The target is the response regulatory domain of RcsC, a sensor histidine kinase from Escherichia coli. Its binding site is a mostly helical surface that mixes nonpolar and charged side chains.

Target sequence: MILVVDDHPINRRLLADQLGSLGYQCKTANDGVDALNVLSKNHIDIVLSDVNMPNMDGYRLTQRIRQLGLTLPVIGVTANALAEEKQRCLESGMDSCLSKPVTLDVIKQTLTLYA

Starting minibinder, 65 residues: SSPREARALRKILIRLAAGYELGEEYVNEFLELIKDEGESSAEAIDWFIKFATVKKEKVDFKNNQ

Co-folded model of the target and the binder:
């Protein structure tokens, strides 16, 4: 079960469609607060989260996940491919960071590493 | 924001969808998804291009299985 976290309905739908094409089941959340609620109620194997979100962004979400003692893979999605942004992803406790736009092939390769 | 504006946007999206070999049902799905987002026509067109690109990728992936 993969948790998709993104504040825009188009991004959530598209990523869920891509995951479904690869045979994964997913749940969605619209920000980090909503994501924590989903994590508290469901078994989640991997988190795939946008980094820019209102209320609780992907960095804060990851920090909260690690503070709770959860070690599941957290994969960030960012429009910013700069080394500073990737370093910030890792410092928050993310396992990796993907650059937008995210293709089916990149999702498949990434999830194979963590499955 | 007006009915005239909405009709013009829909016509544009249908033409764009045809370029991706996607039917009108994808325009209907897209417009329902963004109905509450308050986006301008230009913003909606940009989002639709992203939407259609991924939907086309999904269709092509199924056809190659």

All structures and binding effects described here are computed by a model, not measured in an experiment.

Initially, binder helix 2 and the following loop lie against target H8, P9, I10 and R13. Binder helix 3 runs from target H8, I10 and N11, past L14, D17 and Q18, to S21, T103 and L104. Each candidate is built from and compared with the current lead, the best design so far.

What does L33I/K50T, spanning binder helices 2 and 3, do to the starting design?

Prediction: The modelled interaction gets stronger. Binder I33 keeps leucine's contacts with target I10 and R13 and adds P9, while position 50 only grazes target L14 before and after. The added packing may explain the gain, though neither change is tested alone. This candidate becomes the current lead.

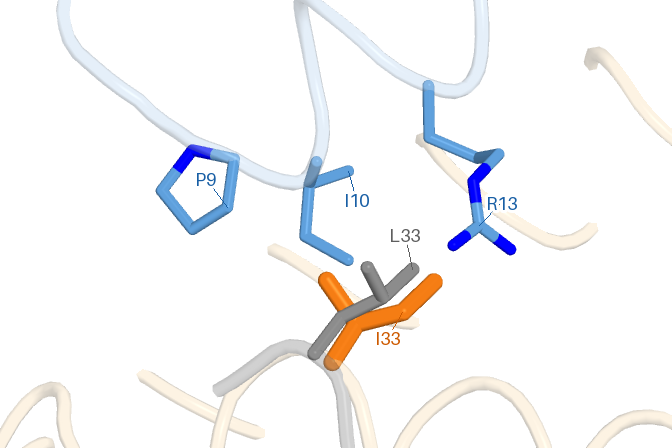
L33I beside target P9, I10 and R13, with the old side chain gray, the new one orange and target residues blue. These views use one predicted model apiece and draw its polar contacts as dashes; the discussion ignores those that don't recur across predictions.

How does K55Y/K58Q in binder helix 3 fare?

Prediction: The candidate is far less likely to bind, by the model, which cannot place it reliably. In the current lead, K55 rests on target L14 and forms a salt bridge with D17, whereas K58 has little contact. Losing positive charge near that aspartate is a plausible cause.

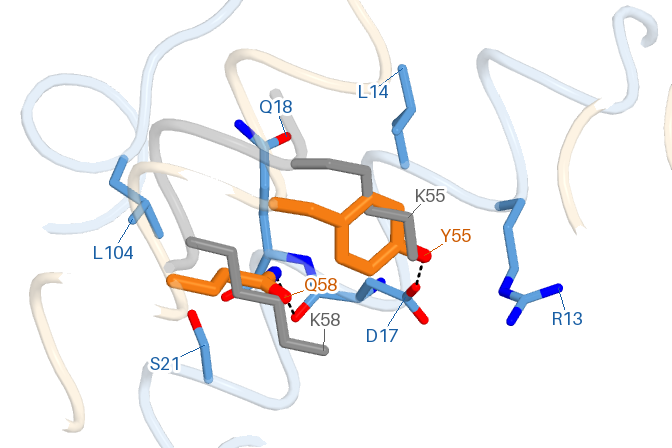
K55Y/K58Q with target R13, L14, D17, Q18, S21 and L104.

What follows from F30M/W47S, in binder helices 2 and 3?

Prediction: Computed affinity decreases sharply, and no dependable bound arrangement emerges. Binder F30 normally touches target I10, while W47 hydrogen-bonds to target H8 and lies against H8, I10 and N11. Removing both rings probably leaves this patch poorly covered.

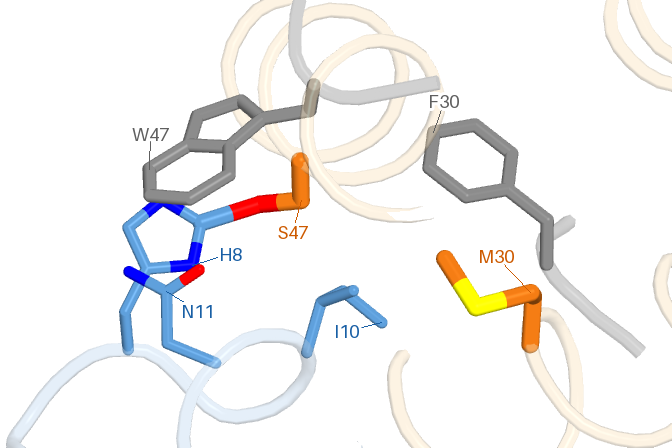
F30M/W47S near target H8, I10 and N11.

What happens when binder helix 3 takes F51N/K55E/F61L?

Prediction: Modelled binding is much weaker, with the binder's position uncertain. In the current lead, F51 covers target I10 and L14, and F61 meets target S21, L22 and L104. The changes shrink that nonpolar surface and turn the salt-bridge partner of target D17 into a like charge. Any of them could contribute.

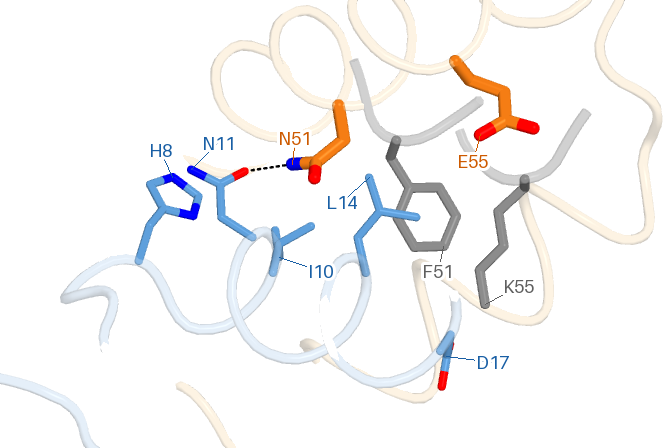
F51N/K55E with target H8, I10, N11, L14 and D17.

How does the interface respond to V54F/E57M in the same helix?

Prediction: The modelled interaction gets far weaker, leaving no trustworthy structure. Binder V54 had fitted against target L14 and Q18, and E57 had hydrogen-bonded to target Q18 and the backbone of L104. Phenylalanine may crowd the valine's space, and methionine cannot reproduce glutamate's hydrogen bonds.

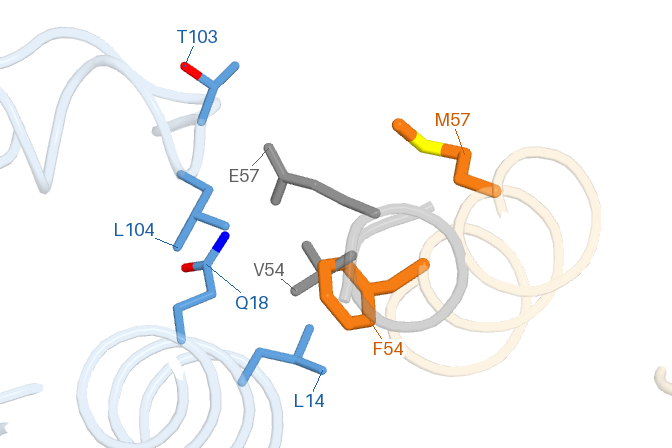
V54F/E57M beside target L14, Q18, T103 and L104.

What is the effect of K55H/K58E on the binder?

Prediction: Expected affinity decreases steeply, and the new contacts cannot be read with confidence. Histidine is mostly uncharged at neutral pH, so it probably loses the salt bridge from binder K55 to target D17. Glutamate at 58 may also repel that aspartate.

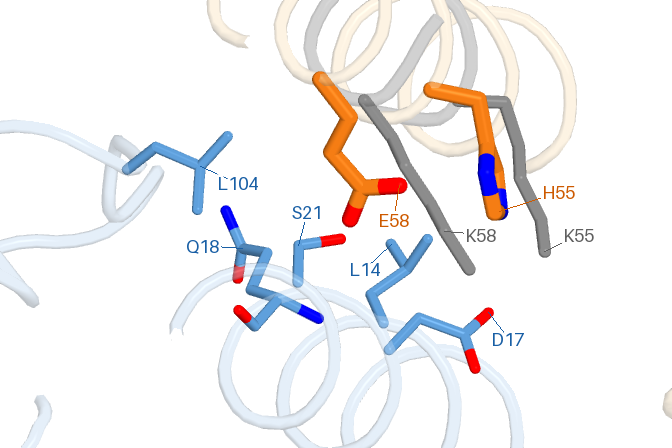
K55H/K58E near target L14, D17, Q18, S21 and L104.

Where does I34T/W47R/K58L, across binder helices 2 and 3, leave the design?

Prediction: It is far more likely to bind, by the model. Where binder K58 only skimmed the surface, L58 settles against target D17, Q18 and L104. Binder T34 still touches target I10, and R47 keeps the hydrogen bond to target H8 and the packing with H8 and I10, but loses N11. Leucine's new packing is the likeliest source of the gain, although it is not isolated. All three changes carry forward.

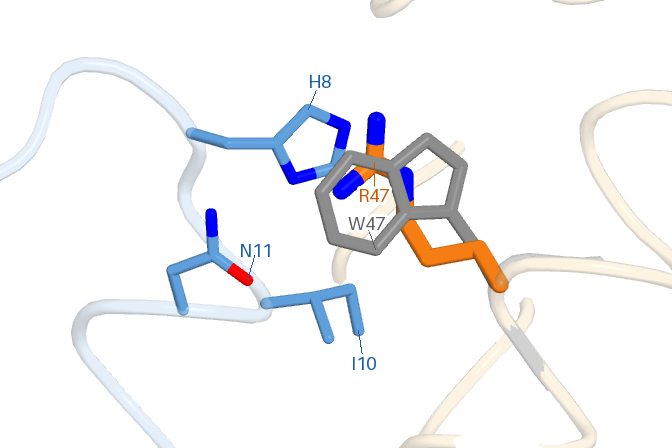
W47R with target H8, I10 and N11.

How does a binder with I33V/R47Y compare?

Prediction: Modelled binding is about the same. The shorter V33 loses target R13, and Y47 touches target H8 and I10 without the hydrogen bond. Elsewhere, binder E29 gains packing with target R13 and binder E39 with target H8, perhaps compensating, though binder K55 now sits near the like-charged R13. The current lead stays.

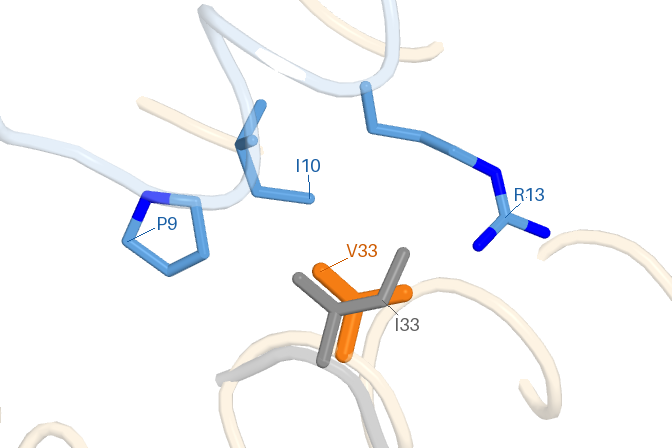
I33V beside target P9, I10 and R13.

What comes of T34Y/L58N/F61Y in binder helices 2 and 3?

Prediction: Computed affinity decreases greatly, and the model finds no convincing placement. Tyrosine may be too bulky where binder T34 met target I10. Asparagine at 58 and a hydroxyl at 61 also add polarity where the binder had covered target L104, which could be costly.

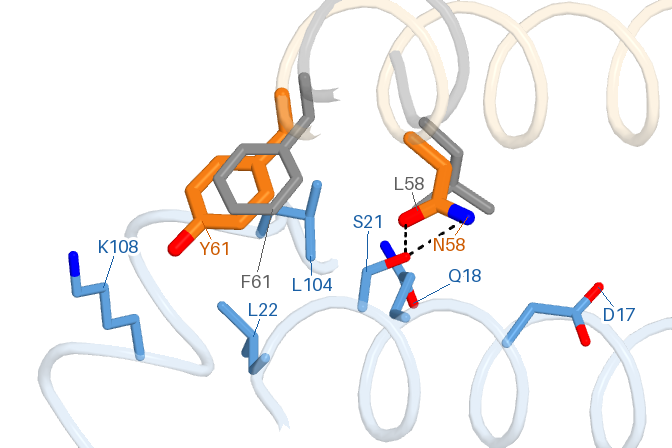
L58N/F61Y with target D17, Q18, S21, L22, L104 and K108.

What does E39H/F61N, in the binder's loop and helix 3, bring?

Prediction: The modelled interaction gets much weaker. Binder E39 had hydrogen-bonded to target H8, but H39 makes no lasting contact. Binder N61 keeps target L104 and loses S21. The unchanged binder R47 also lets go of target H8 and I10, suggesting that both ends of the interface suffer.

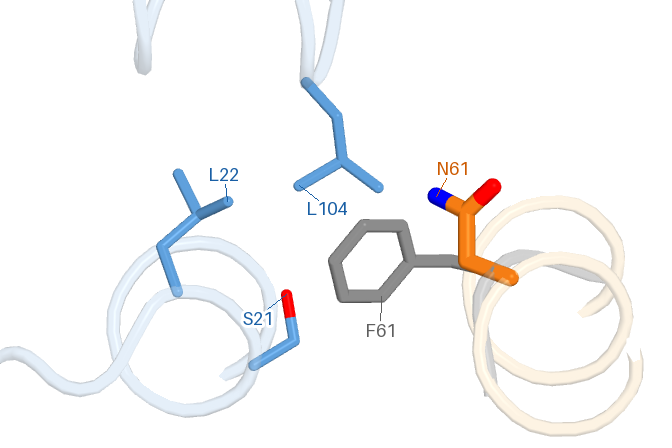
F61N near target S21, L22 and L104.

How does the binder do with I33E/E57L?

Prediction: By the model, it is much less likely to bind, and its placement is unreliable. Glutamate puts a charge where I33 lay against target P9, I10 and R13. Leucine cannot make the hydrogen bonds from binder E57 to target Q18 and the L104 backbone. Either mismatch could be responsible.

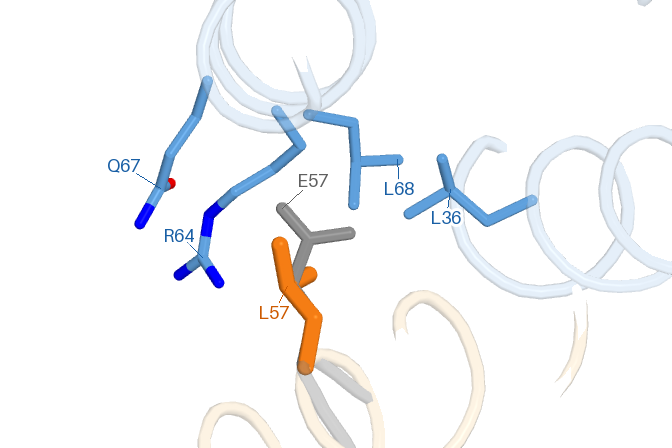
E57L, with the old binder laid onto the new pose and target L36, R64, Q67 and L68 drawn.

What results from E39D/R47W, which shortens a binder loop side chain and returns tryptophan to helix 3?

Prediction: Computed affinity increases slightly. Binder W47 keeps arginine's contacts with target H8 and I10, including the hydrogen bond, and regains N11. Binder D39 lacks glutamate's hydrogen bond to target H8 and has no consistent contact. The broad ring may just outweigh that loss. Both changes enter the current lead.

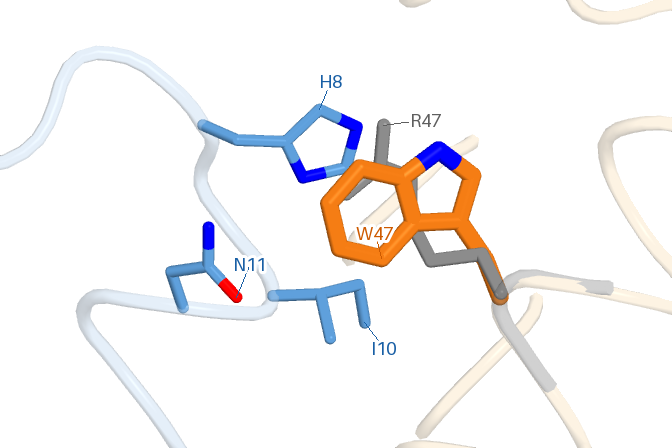
R47W beside target H8, I10 and N11.

How does W47Y/L58I in binder helix 3 turn out?

Prediction: Expected affinity is essentially unchanged. Binder Y47 gives up target N11 and the hydrogen bond to H8, and I58 keeps target D17 and Q18 but loses L104. A new hydrogen bond from binder D39 to target H8 may partly offset this. Neither change is kept.

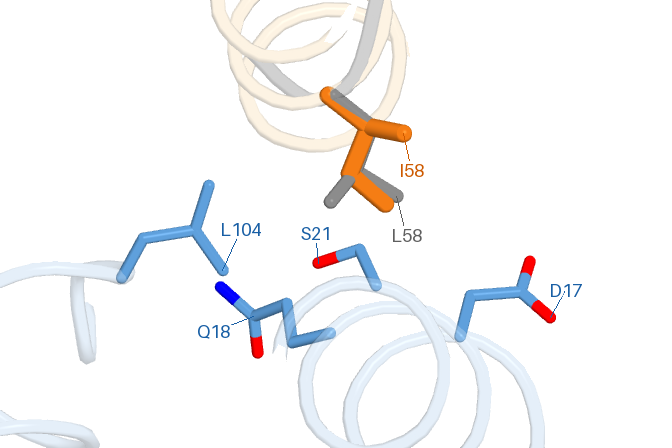
L58I with target D17, Q18, S21 and L104.

What about E37I/T50W, in the binder's loop and helix 3?

Prediction: Modelled binding is weaker. Binder I37 touches target P9 as glutamate did. Whereas T50 only brushed target L14, W50 lies against target L14, P101 and V102 and hydrogen-bonds to N11. These contacts do not explain the decline, and they show that a larger footprint need not help.

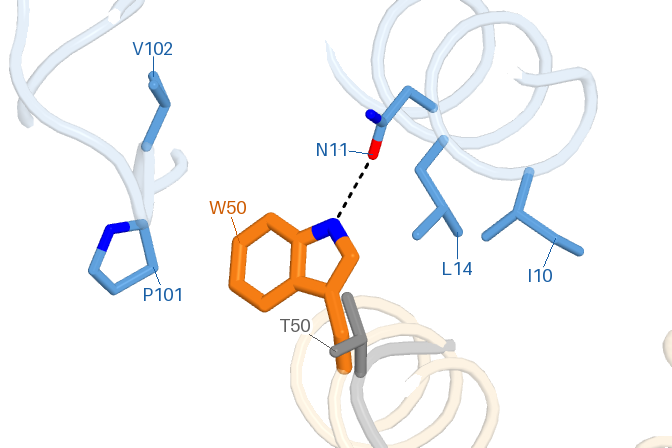
T50W near target I10, N11, L14, P101 and V102.

What does E37Q/F51M do in the same loop and helix?

Prediction: Computed affinity decreases. Binder Q37 still meets target P9, and M51 still meets target I10 and L14, so the contacts offer no clear reason. Flexible methionine may fill the space less well than a flat ring, but losing the charge of binder E37, as in the previous candidate, could also matter.

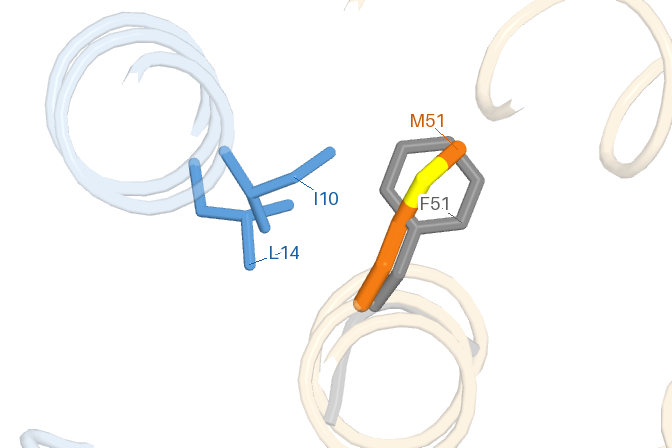
F51M beside target I10 and L14.

The best design overall is the lead produced by E39D/R47W. It differs from the start by L33I/I34T/E39D/K50T/K58L, its predicted binding is far stronger, and its interface is modelled with confidence.

Final sequence: SSPREARALRKILIRLAAGYELGEEYVNEFLEITKDEGDSSAEAIDWFITFATVKKELVDFKNNQ

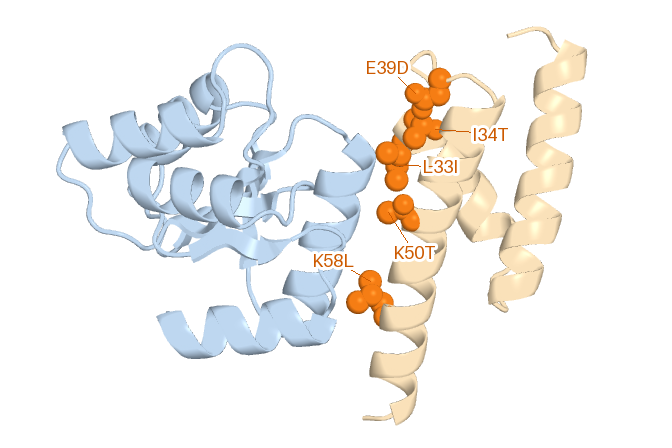
The whole final complex, with the target pale blue, the binder pale orange and side chains that differ from the start as orange spheres.

The predictions favor a binder that covers target P9, I10 and L14 with nonpolar side chains, here F30, I33, F51 and V54, supported by the small T34. Binder position 47 suits a large residue against target H8 and I10: tryptophan, arginine and tyrosine all appear in well-ranked candidates. Further along helix 3, the favored binder has a positive K55 for target D17, a hydrogen-bond acceptor, E57, for target Q18 and the L104 backbone, and an aliphatic L58 and aromatic F61 around target L104.

Because the changes come in groups, the cautions are inferences. The predictions favor avoiding new acidic residues near target D17, a small residue at binder position 47, a charge at 33, added polarity at 51, 58 or 61, bulky rings at 34, 50 or 54, and the loss of binder K55, E57 or possibly E37.